# Substitutions in a nanobody against L-xylulose reductase

## The starting design

The target was a protostome L-xylulose reductase sequence, possibly a single domain of the enzyme, and the binder was a 117-residue nanobody.

Target sequence: MEISFVGKCALVTGATKGIGREIAKQLAKYGAKVIALGRSVPLLESLKNESPTIETIAVDLSDWNATKTALKDINNIDYLVNNAGLAILEPLLQVTEDHVDQ

Starting nanobody: QVQLVESGGGLVQPGGSLRLSCAASRSLSSFAEVGWYRQAPGKERESVASHPKYSTINYADSVKGRFTISRDNAKNTVYLQMNSLKPEDTAVYYCTTRRFFSAELSWGQGTQVTVSS

The two are predicted to dock like this:
Amino acid sequence: MEISFVGKCALVTGATKGIGREIAKQLAKYGAKVIALGRSVPLLESLKNESPTIETIAVDLSDWNATKTALKDINNIDYLVNNAGLAILEPLLQVTEDHVDQ
Amino acid sequence: QVQLVESGGGLVQPGGSLRLSCAASRSLSSFAEVGWYRQAPGKERESVASHPKYSTINYADSVKGRFTISRDNAKNTVYLQMNSLKPEDTAVYYCTTRRFFSAELSWGQGTQVTVSS
């Protein structure tokens, strides 16, 4: 059995450093469409330079309206990796799941 | 597939200005990034300006303060305003777009900019 995420979309919160950053890079390495969320523009740019297929979004997840706006065009999330430990996870899933119907 | 058509190039004196336009065959909102590259004779292509949809605009150090990338989503057009032009800016300028989740750029045919006395 090959491990592959090709055709799958993953949203990774807290992706600018540490475990979240490494998870984002590994998911992209195995073919996932990765959306990396974090607050630090320089760290997200560094991540993009290392993994050019990752899409980065600089957003403060404690600001729900900014988060909804940043994600409004993103559809079909298959995996959510909540590395940021944010209490708004359920609202985030609802925004993304409005576009995930199989 | 996207078609990108640049215009606005030409011959200009040092210190002059030009505005390049790039018409896209698809909505600009569908791209993760739009940008401009250039290639001078005998040199490799280099990024001039990058306008990601969800991140900050970036410029090459050699053009900061002189060049401004912008977009008009209603017209599906990307612009590069080039001020204080120098002979070193002489190059073929290419409009680029990048789809989401791809490192691959789509390229226009290019427009020649020549800065010479």
């Amino acid at each position: 059995m090959e491990i592959s995420f090709v055709g799958k979309c993953a949203l990774v919160t807290g992706a600018t450093k540490g475990i979240g950053r490494e998870i984002a890079k590994q998911l992209a390495k195995y073919g996932a469409k990765v959306i990396a969320l974090g607050r630090s523009v320089p760290l997200l740019e560094s991540l993009k330079n290392e993994s050019p297929t990752i899409e980065t979004i600089a957003v403060d997840l404690s600001d729900w309206n900014a988060t909804k706006t940043a994600l409004k065009d993103i559809n079909n999330i298959d995996y959510l990796v909540n590395n940021a430990g944010l209490a708004i996870l359920e609202p985030l899933l609802q925004v993304t799941e409005d576009h995930v119907d199989q | 597939q996207v078609q990108l058509v640049e215009s606005g190039g030409g011959l200009v004196q040092p210190g002059g200005s030009l505005r390049l336009s790039c018409a896209a065959s698809r909505s600009l909102s569908s791209f993760a990034e739009v940008g401009w590259y250039r290639q001078a004779p005998g040199k490799e292509r280099e990024s001039v300006a990058s306008h990601p949809k969800y991140s900050t605009i970036n410029y090459a150090d050699s053009v900061k303060g002189r060049f401004t990338i912008s977009r008009d989503n209603a017209k599906n057009t990307v612009y590069l305003q080039m001020n204080s032009l120098k002979p070193e800016d002489t190059a073929v300028y290419y409009c680029t777009t990048r789809r989401f989740f791809s490192a691959e750029l789509s390229w226009g045919q290019g427009t020649q900019v020549t800065v010479s006395s």

Residues are numbered sequentially along each chain, without an antibody numbering scheme. All structures and effects on binding were computed by a predictive model, and none was measured.

The nanobody sat against the target through CDR2 and CDR3. In CDR2, K53 formed a salt bridge with target D73, and Y54 packed on target I57. In CDR3, F101 lay across target strand residues K33, V34, I35 and E55, with a backbone hydrogen bond to E55. Binder F100 also packed on E55, and A103 rested on target loop residue P52. Binder R98 paired with E55 but lay near the like charge of target K48.

Each candidate was built from, and compared with, the best design so far, called the template. Substitutions always refer to the binder.

## F100Y

Variant F100Y was predicted to enhance affinity and became the template. The CDR3 tyrosine kept the packing on target E55 and also reached I74. Binder F101 gained I74 too, while binder Y54 moved from target I57 to D73 and I74. The benefit may therefore have come from the loops settling around hydrophobic I74.

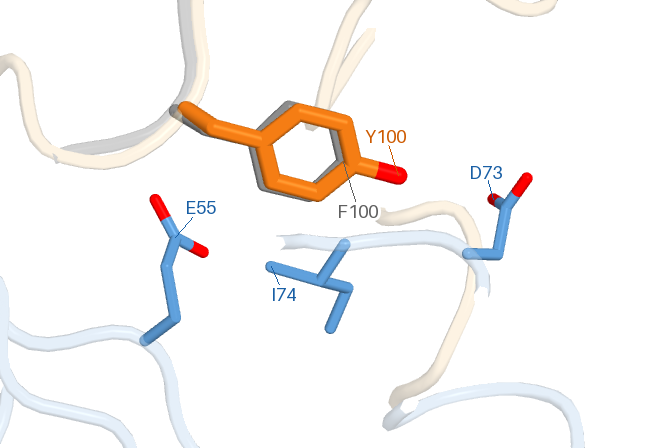
F100Y with target E55, D73 and I74, showing the old side chain in gray, the new in orange and target residues in blue. In every panel, a dashed line is a polar contact in that particular model; the description keeps to bonds found in a majority of the models.

## S55Y, N58R and R99L

These substitutions appeared, in the model, to impair binding severely. Binder S55 and N58 in CDR2 and R99 in CDR3 had only grazed target T56, E45 and E55, respectively. The candidate could not be placed reliably, and the loss could not be assigned to any one change.

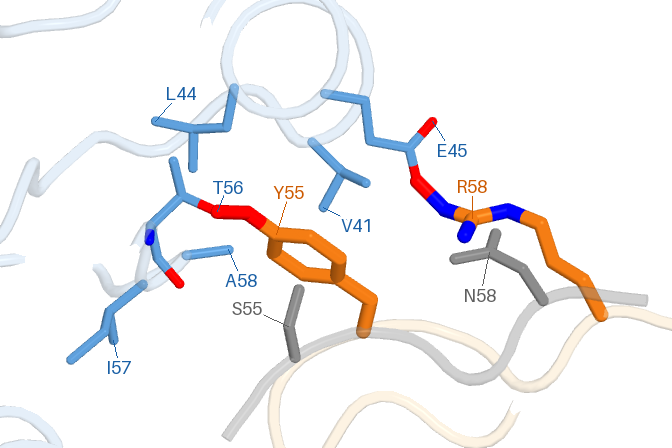
S55Y and N58R with target L44, E45 and T56.

## Y54S

As a result of Y54S, predicted affinity decreased sharply. The tyrosine had packed on target A70, D73 and I74 and hydrogen-bonded to D73. Serine retained a hydroxyl but lacked the ring's reach and surface, which probably explains why no dependable pose emerged.

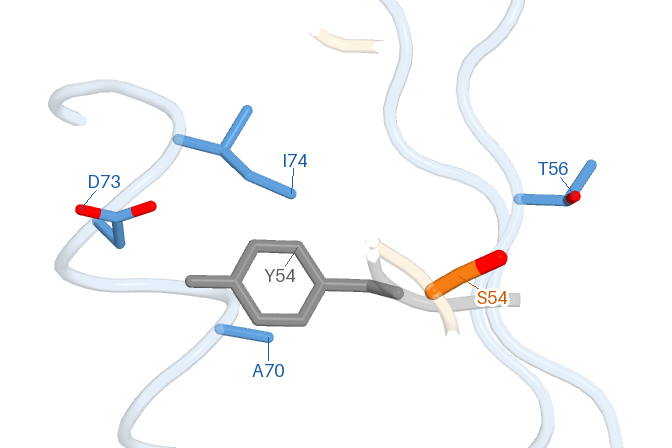
Y54S laid onto the template's pose, with target A70, D73 and I74.

## Y54W, S55Y and Y100L

Given these substitutions, modelled binding rose, and the candidate became the template. Binder W54 gave up target D73 and I74, instead packing on E55, I57 and A70 and hydrogen-bonding to the A70 backbone. Binder Y55 packed on target T56, which serine had hardly reached, and hydrogen-bonded to its side chain and to the backbone of T56 and A58. Binder L100 kept target E55 but lost I74, and binder F101 lost target N75.

An exposed strand offers backbone groups to aromatic residues that can both pack and hydrogen-bond, which plausibly helped here, although the individual contributions were not separated. S55Y had also been in an earlier, poorer candidate, so its accompanying changes evidently mattered.

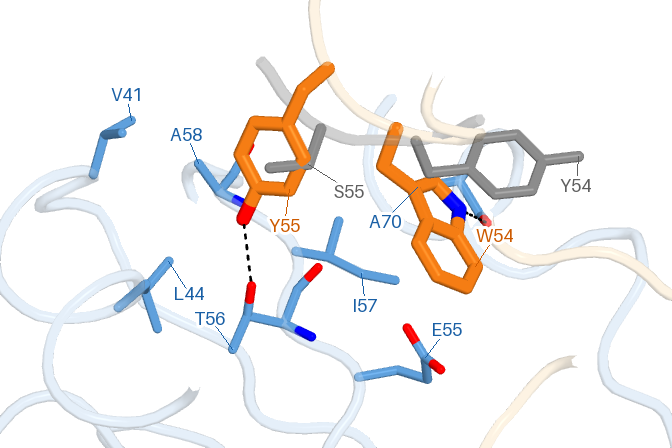
Y54W and S55Y with target E55, T56, I57, A58 and A70.

## S29Y, F101L and S102E

This combination was expected to weaken binding greatly. Binder S29 in CDR1 had brushed target D73, and binder S102 had skirted target K48, P52 and E55, whereas F101 had packed extensively on the strands. No reliable complex was found. Losing the ring was a plausible cause, but it was not isolated.

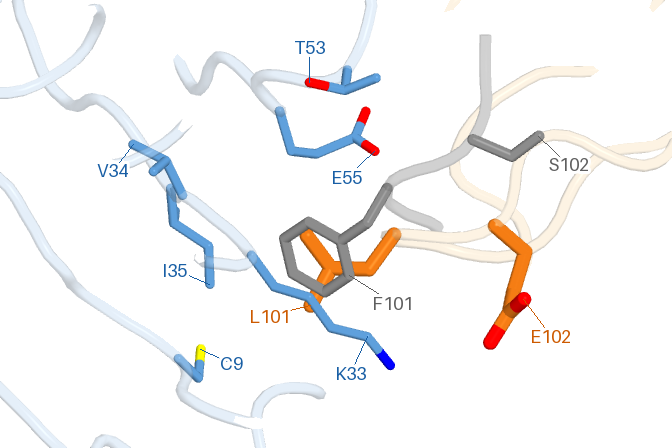
F101L and S102E with target K33, V34, I35 and E55.

## A103Y

Variant A103Y was predicted to lower affinity substantially. Alanine had packed on target P52, but the larger tyrosine only skimmed P52 and T53. Binder S29 and W54 gained packing on target D73 and I74, respectively, while Y55 lost its hydrogen bond to target A58. The bulk may have shifted the whole binder.

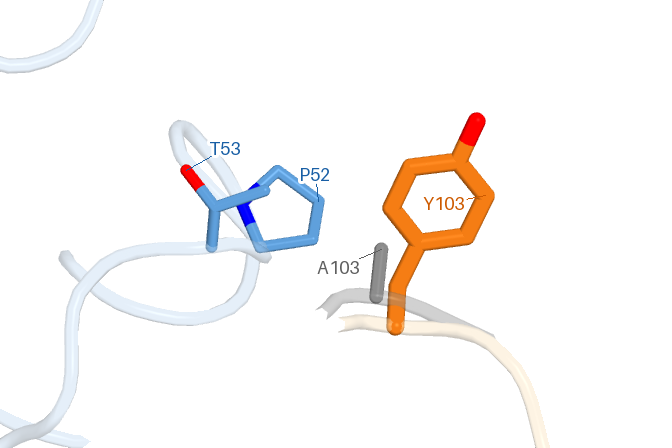
A103Y with target P52 and T53.

## Y55K, L100I and S102R

These changes appeared to impair predicted binding severely. They removed the tyrosine bonded to target T56 and A58, reshaped the side chain on target E55, and put a positive charge at a position bordering target K48. Any could have contributed, and the model settled on no clear pose.

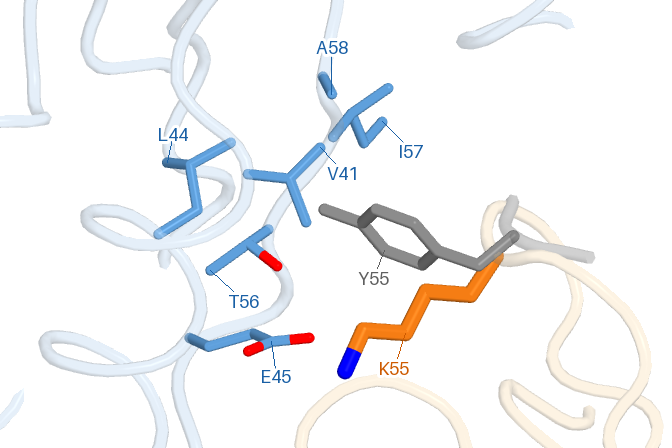
Y55K laid onto the template's pose, with target T56, I57 and A58.

## Y55D

As a result of Y55D, computed affinity fell steeply, and the binder's placement became uncertain. Aspartate is short and cannot ordinarily donate a side-chain hydrogen bond, so it probably could not reproduce the tyrosine's hold on target T56 and A58.

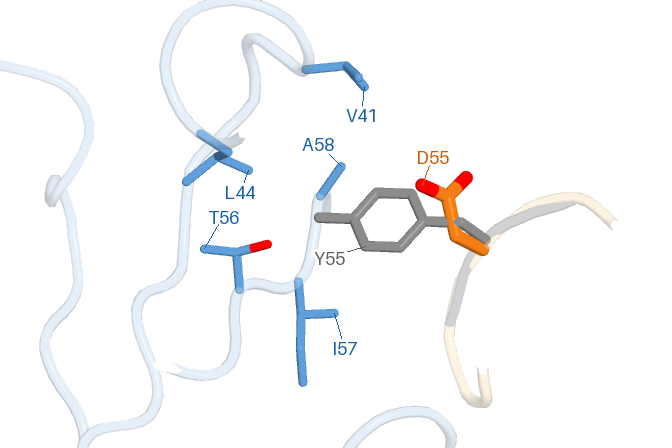
Y55D laid onto the template's pose, with target T56, I57 and A58.

## A32N

Given A32N, modelled binding dropped. The CDR1 alanine had scarcely met target E55, whereas asparagine packed on it and hydrogen-bonded to it. Binder K53 and W54 also gained packing, on target D73 and I74. However, binder R98 left both its salt bridge with E55 and its position near target K48, and binder Y55 lost its bond to target A58. The new contacts apparently displaced more valuable ones.

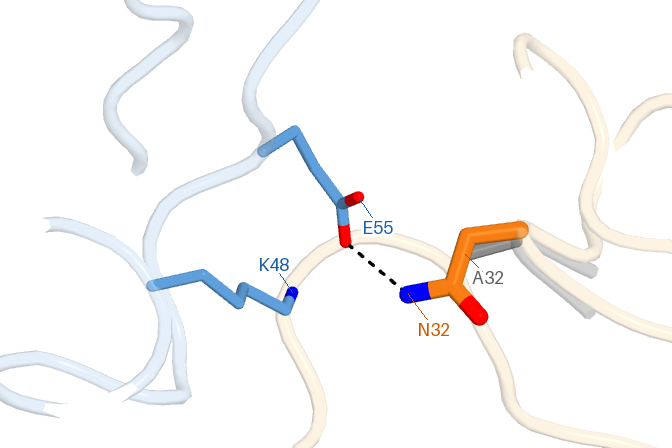
A32N with target K48 and E55.

## A32R

A32R was expected to weaken binding greatly. Arginine might have complemented target E55, but no credible pose resulted. Together with the asparagine result, this suggested that a larger residue here crowds a site already served by binder R98.

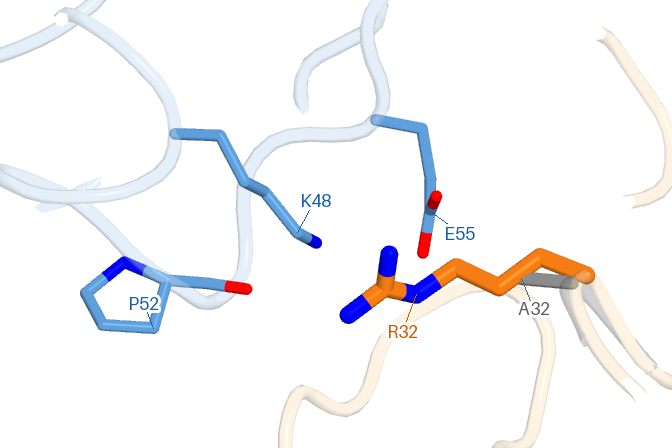
A32R laid onto the template's pose, with target K48, P52 and E55.

## F101M

Variant F101M was predicted to be strongly affinity-lowering, and its docking was unresolved. Methionine preserved hydrophobicity but replaced a rigid ring with a flexible chain. The surface formed by target K33, V34, I35 and E55 seemed to need the ring's shape.

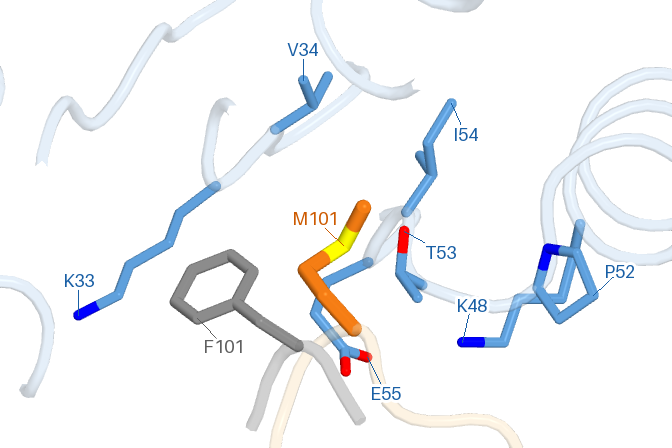
F101M laid onto the template's pose, with target K33, V34 and E55.

## W54M

W54M appeared to impair modelled binding severely, leaving no trustworthy pose. Methionine lacked both the broad face that had covered target E55, I57 and A70 and a donor for the A70 backbone. As with serine, the result suggested a preference for a large, hydrogen-bonding aromatic residue.

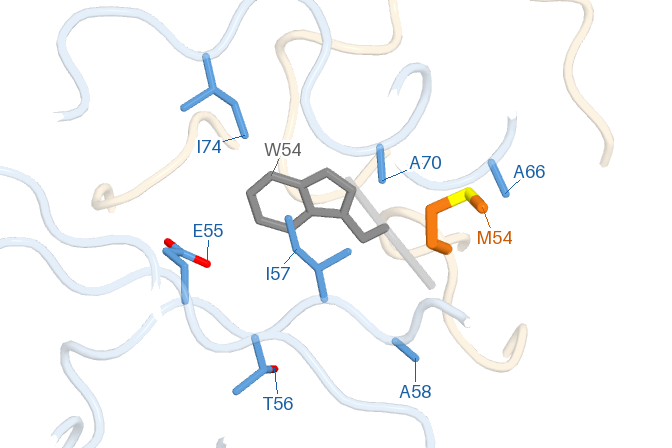
W54M with target E55, I57 and A70.

## K53F

As a result of K53F, predicted affinity decreased sharply, and no convincing complex formed in the model. The lysine had made a salt bridge with target D73. Phenylalanine could not pair with that carboxylate, which probably accounted for the loss.

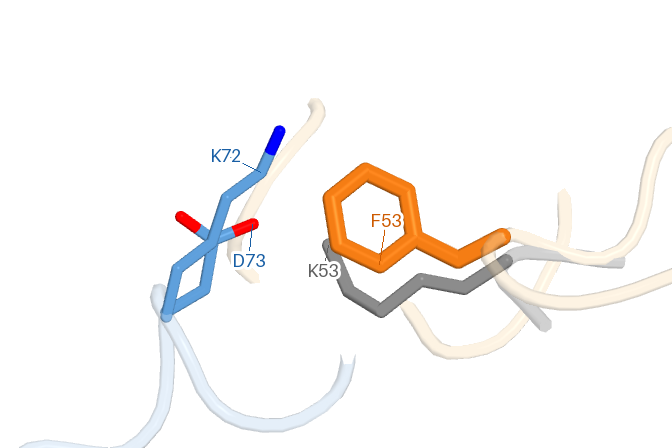
K53F laid onto the template's pose, with target K72 and D73.

## Y55L

Given Y55L, computed binding dropped steeply. Leucine packed on target helix residue L44, and binder W54 gained target I74, but the tyrosine's contacts with target T56 and A58 vanished. Hydrophobic packing was apparently a poor exchange for hydrogen bonds to the strand.

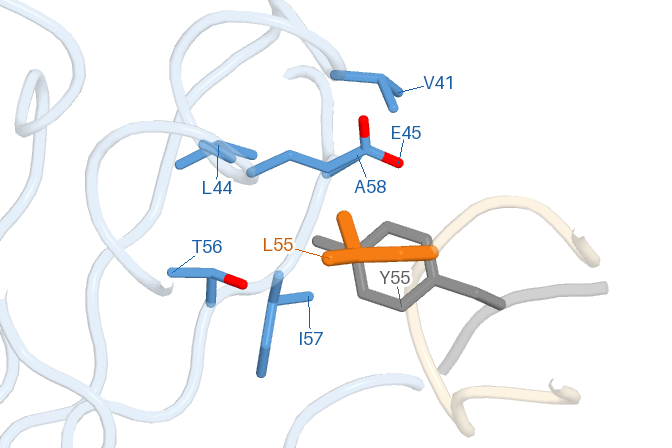
Y55L with target L44, T56 and A58.

## S29N, W54R and S102R

This candidate was expected to bind far more weakly. Binder S29 and S102 had been peripheral, whereas W54 had covered target I57 and A70. No pose was well supported. A charged, flexible replacement for that ring was a likely liability, though the other changes could have contributed.

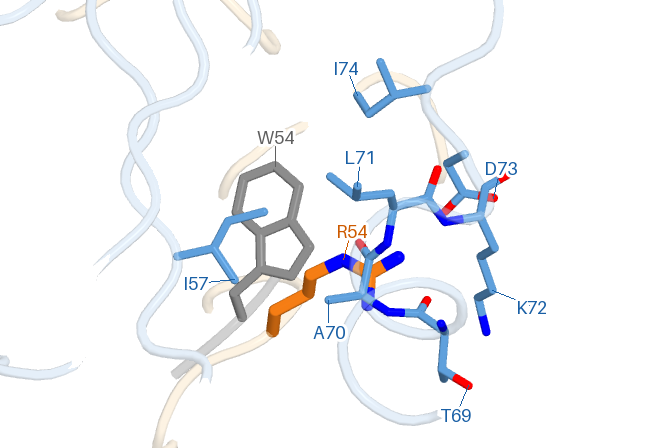
W54R laid onto the template's pose, with target I57, A70 and D73.

## Y55L, R98G and L100H

This variant was predicted to lower affinity greatly and could not be positioned with confidence. It removed the arginine paired with target E55 and made the neighboring leucine contact more polar. Because Y55L alone had been very damaging, little could be learned about either CDR3 change.

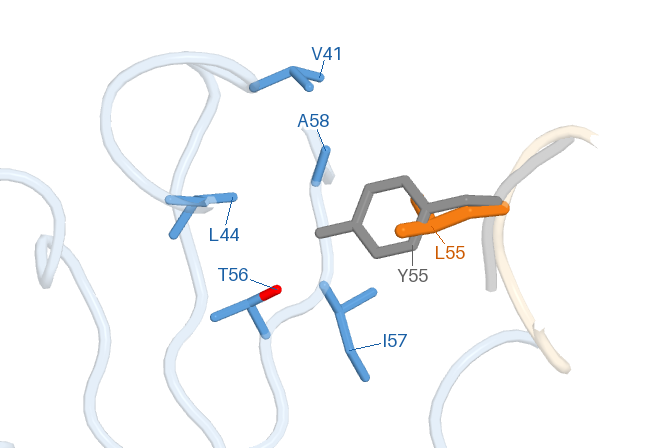
Y55L laid onto the template's pose, with target L44, T56 and A58.

## K53Y, R99T and A103Y

These substitutions appeared to impair computed binding severely, with no reliable pose. They removed the lysine paired with target D73 and repeated the unfavorable enlargement beside target P52. Any effect of replacing binder R99, a marginal neighbor of target E55, was masked.

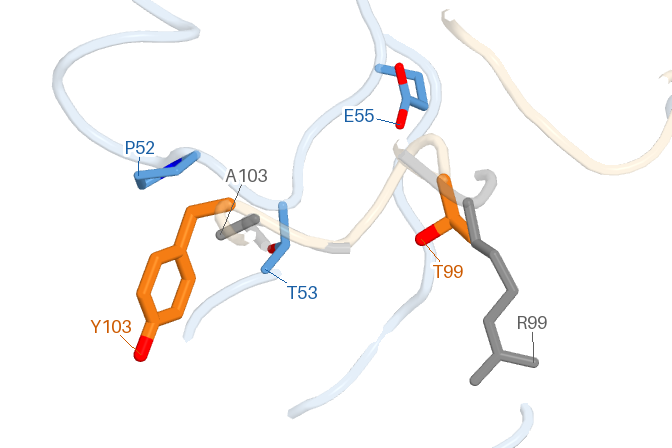
A103Y and R99T laid onto the template's pose, with target P52, T53 and E55.

## W54T, Y55H and F101E

As a result of these changes, predicted affinity fell sharply, and the pose was undetermined. The aromatic residues on target I57, T56 and V34 all became smaller and more polar, and the glutamate risked repulsion from target E55. Their separate effects remained unknown.

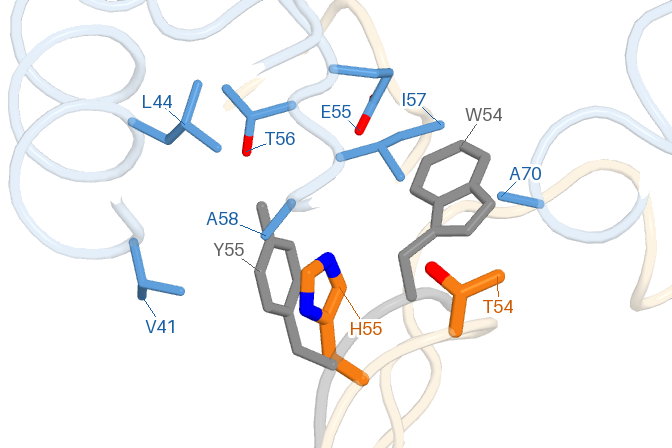
Y55H and W54T laid onto the template's pose, with target T56, I57, A58 and A70.

## What the target favors

The best design carried Y54W, S55Y and, by way of tyrosine, F100L. It was predicted to bind far better than the starting nanobody, with a moderately confident interface.

Final nanobody: QVQLVESGGGLVQPGGSLRLSCAASRSLSSFAEVGWYRQAPGKERESVASHPKWYTINYADSVKGRFTISRDNAKNTVYLQMNSLKPEDTAVYYCTTRRLFSAELSWGQGTQVTVSS

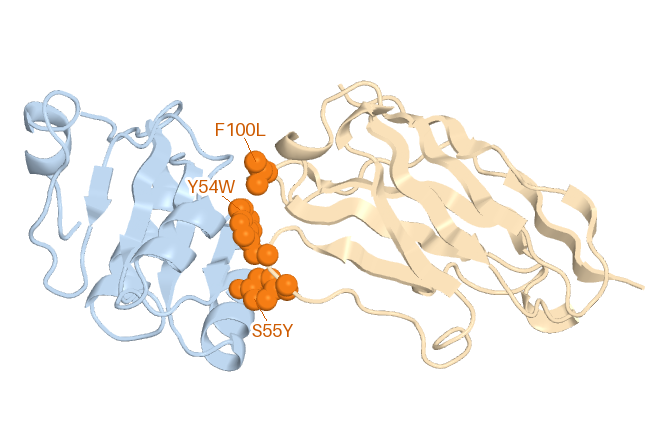
The final complex, with the target in pale blue, the binder in pale orange and side chains that differ from the start as orange spheres.

The predictions favored aromatic residues against the target's strands. Binder position 54 suited a large ring with a hydrogen-bond donor, tryptophan covering target I57 and bonding to A70. Position 55 suited tyrosine, bonding to target T56 and A58, and position 101 suited phenylalanine across target K33, V34, I35 and E55.

Around these, the predictions favored binder K53 opposite target D73. Binder R98 paired with target E55, although it was never changed alone. Position 100 accommodated phenylalanine, tyrosine or leucine in the designs that served as templates.

The changes to avoid, by these predictions, were replacing the rings at binder positions 54, 55 and 101 with aliphatic or small polar side chains, removing the charge at 53, and enlarging the alanines at 32 and 103. New contacts did not compensate when they came at the expense of the hydrogen bonds to the target's strand.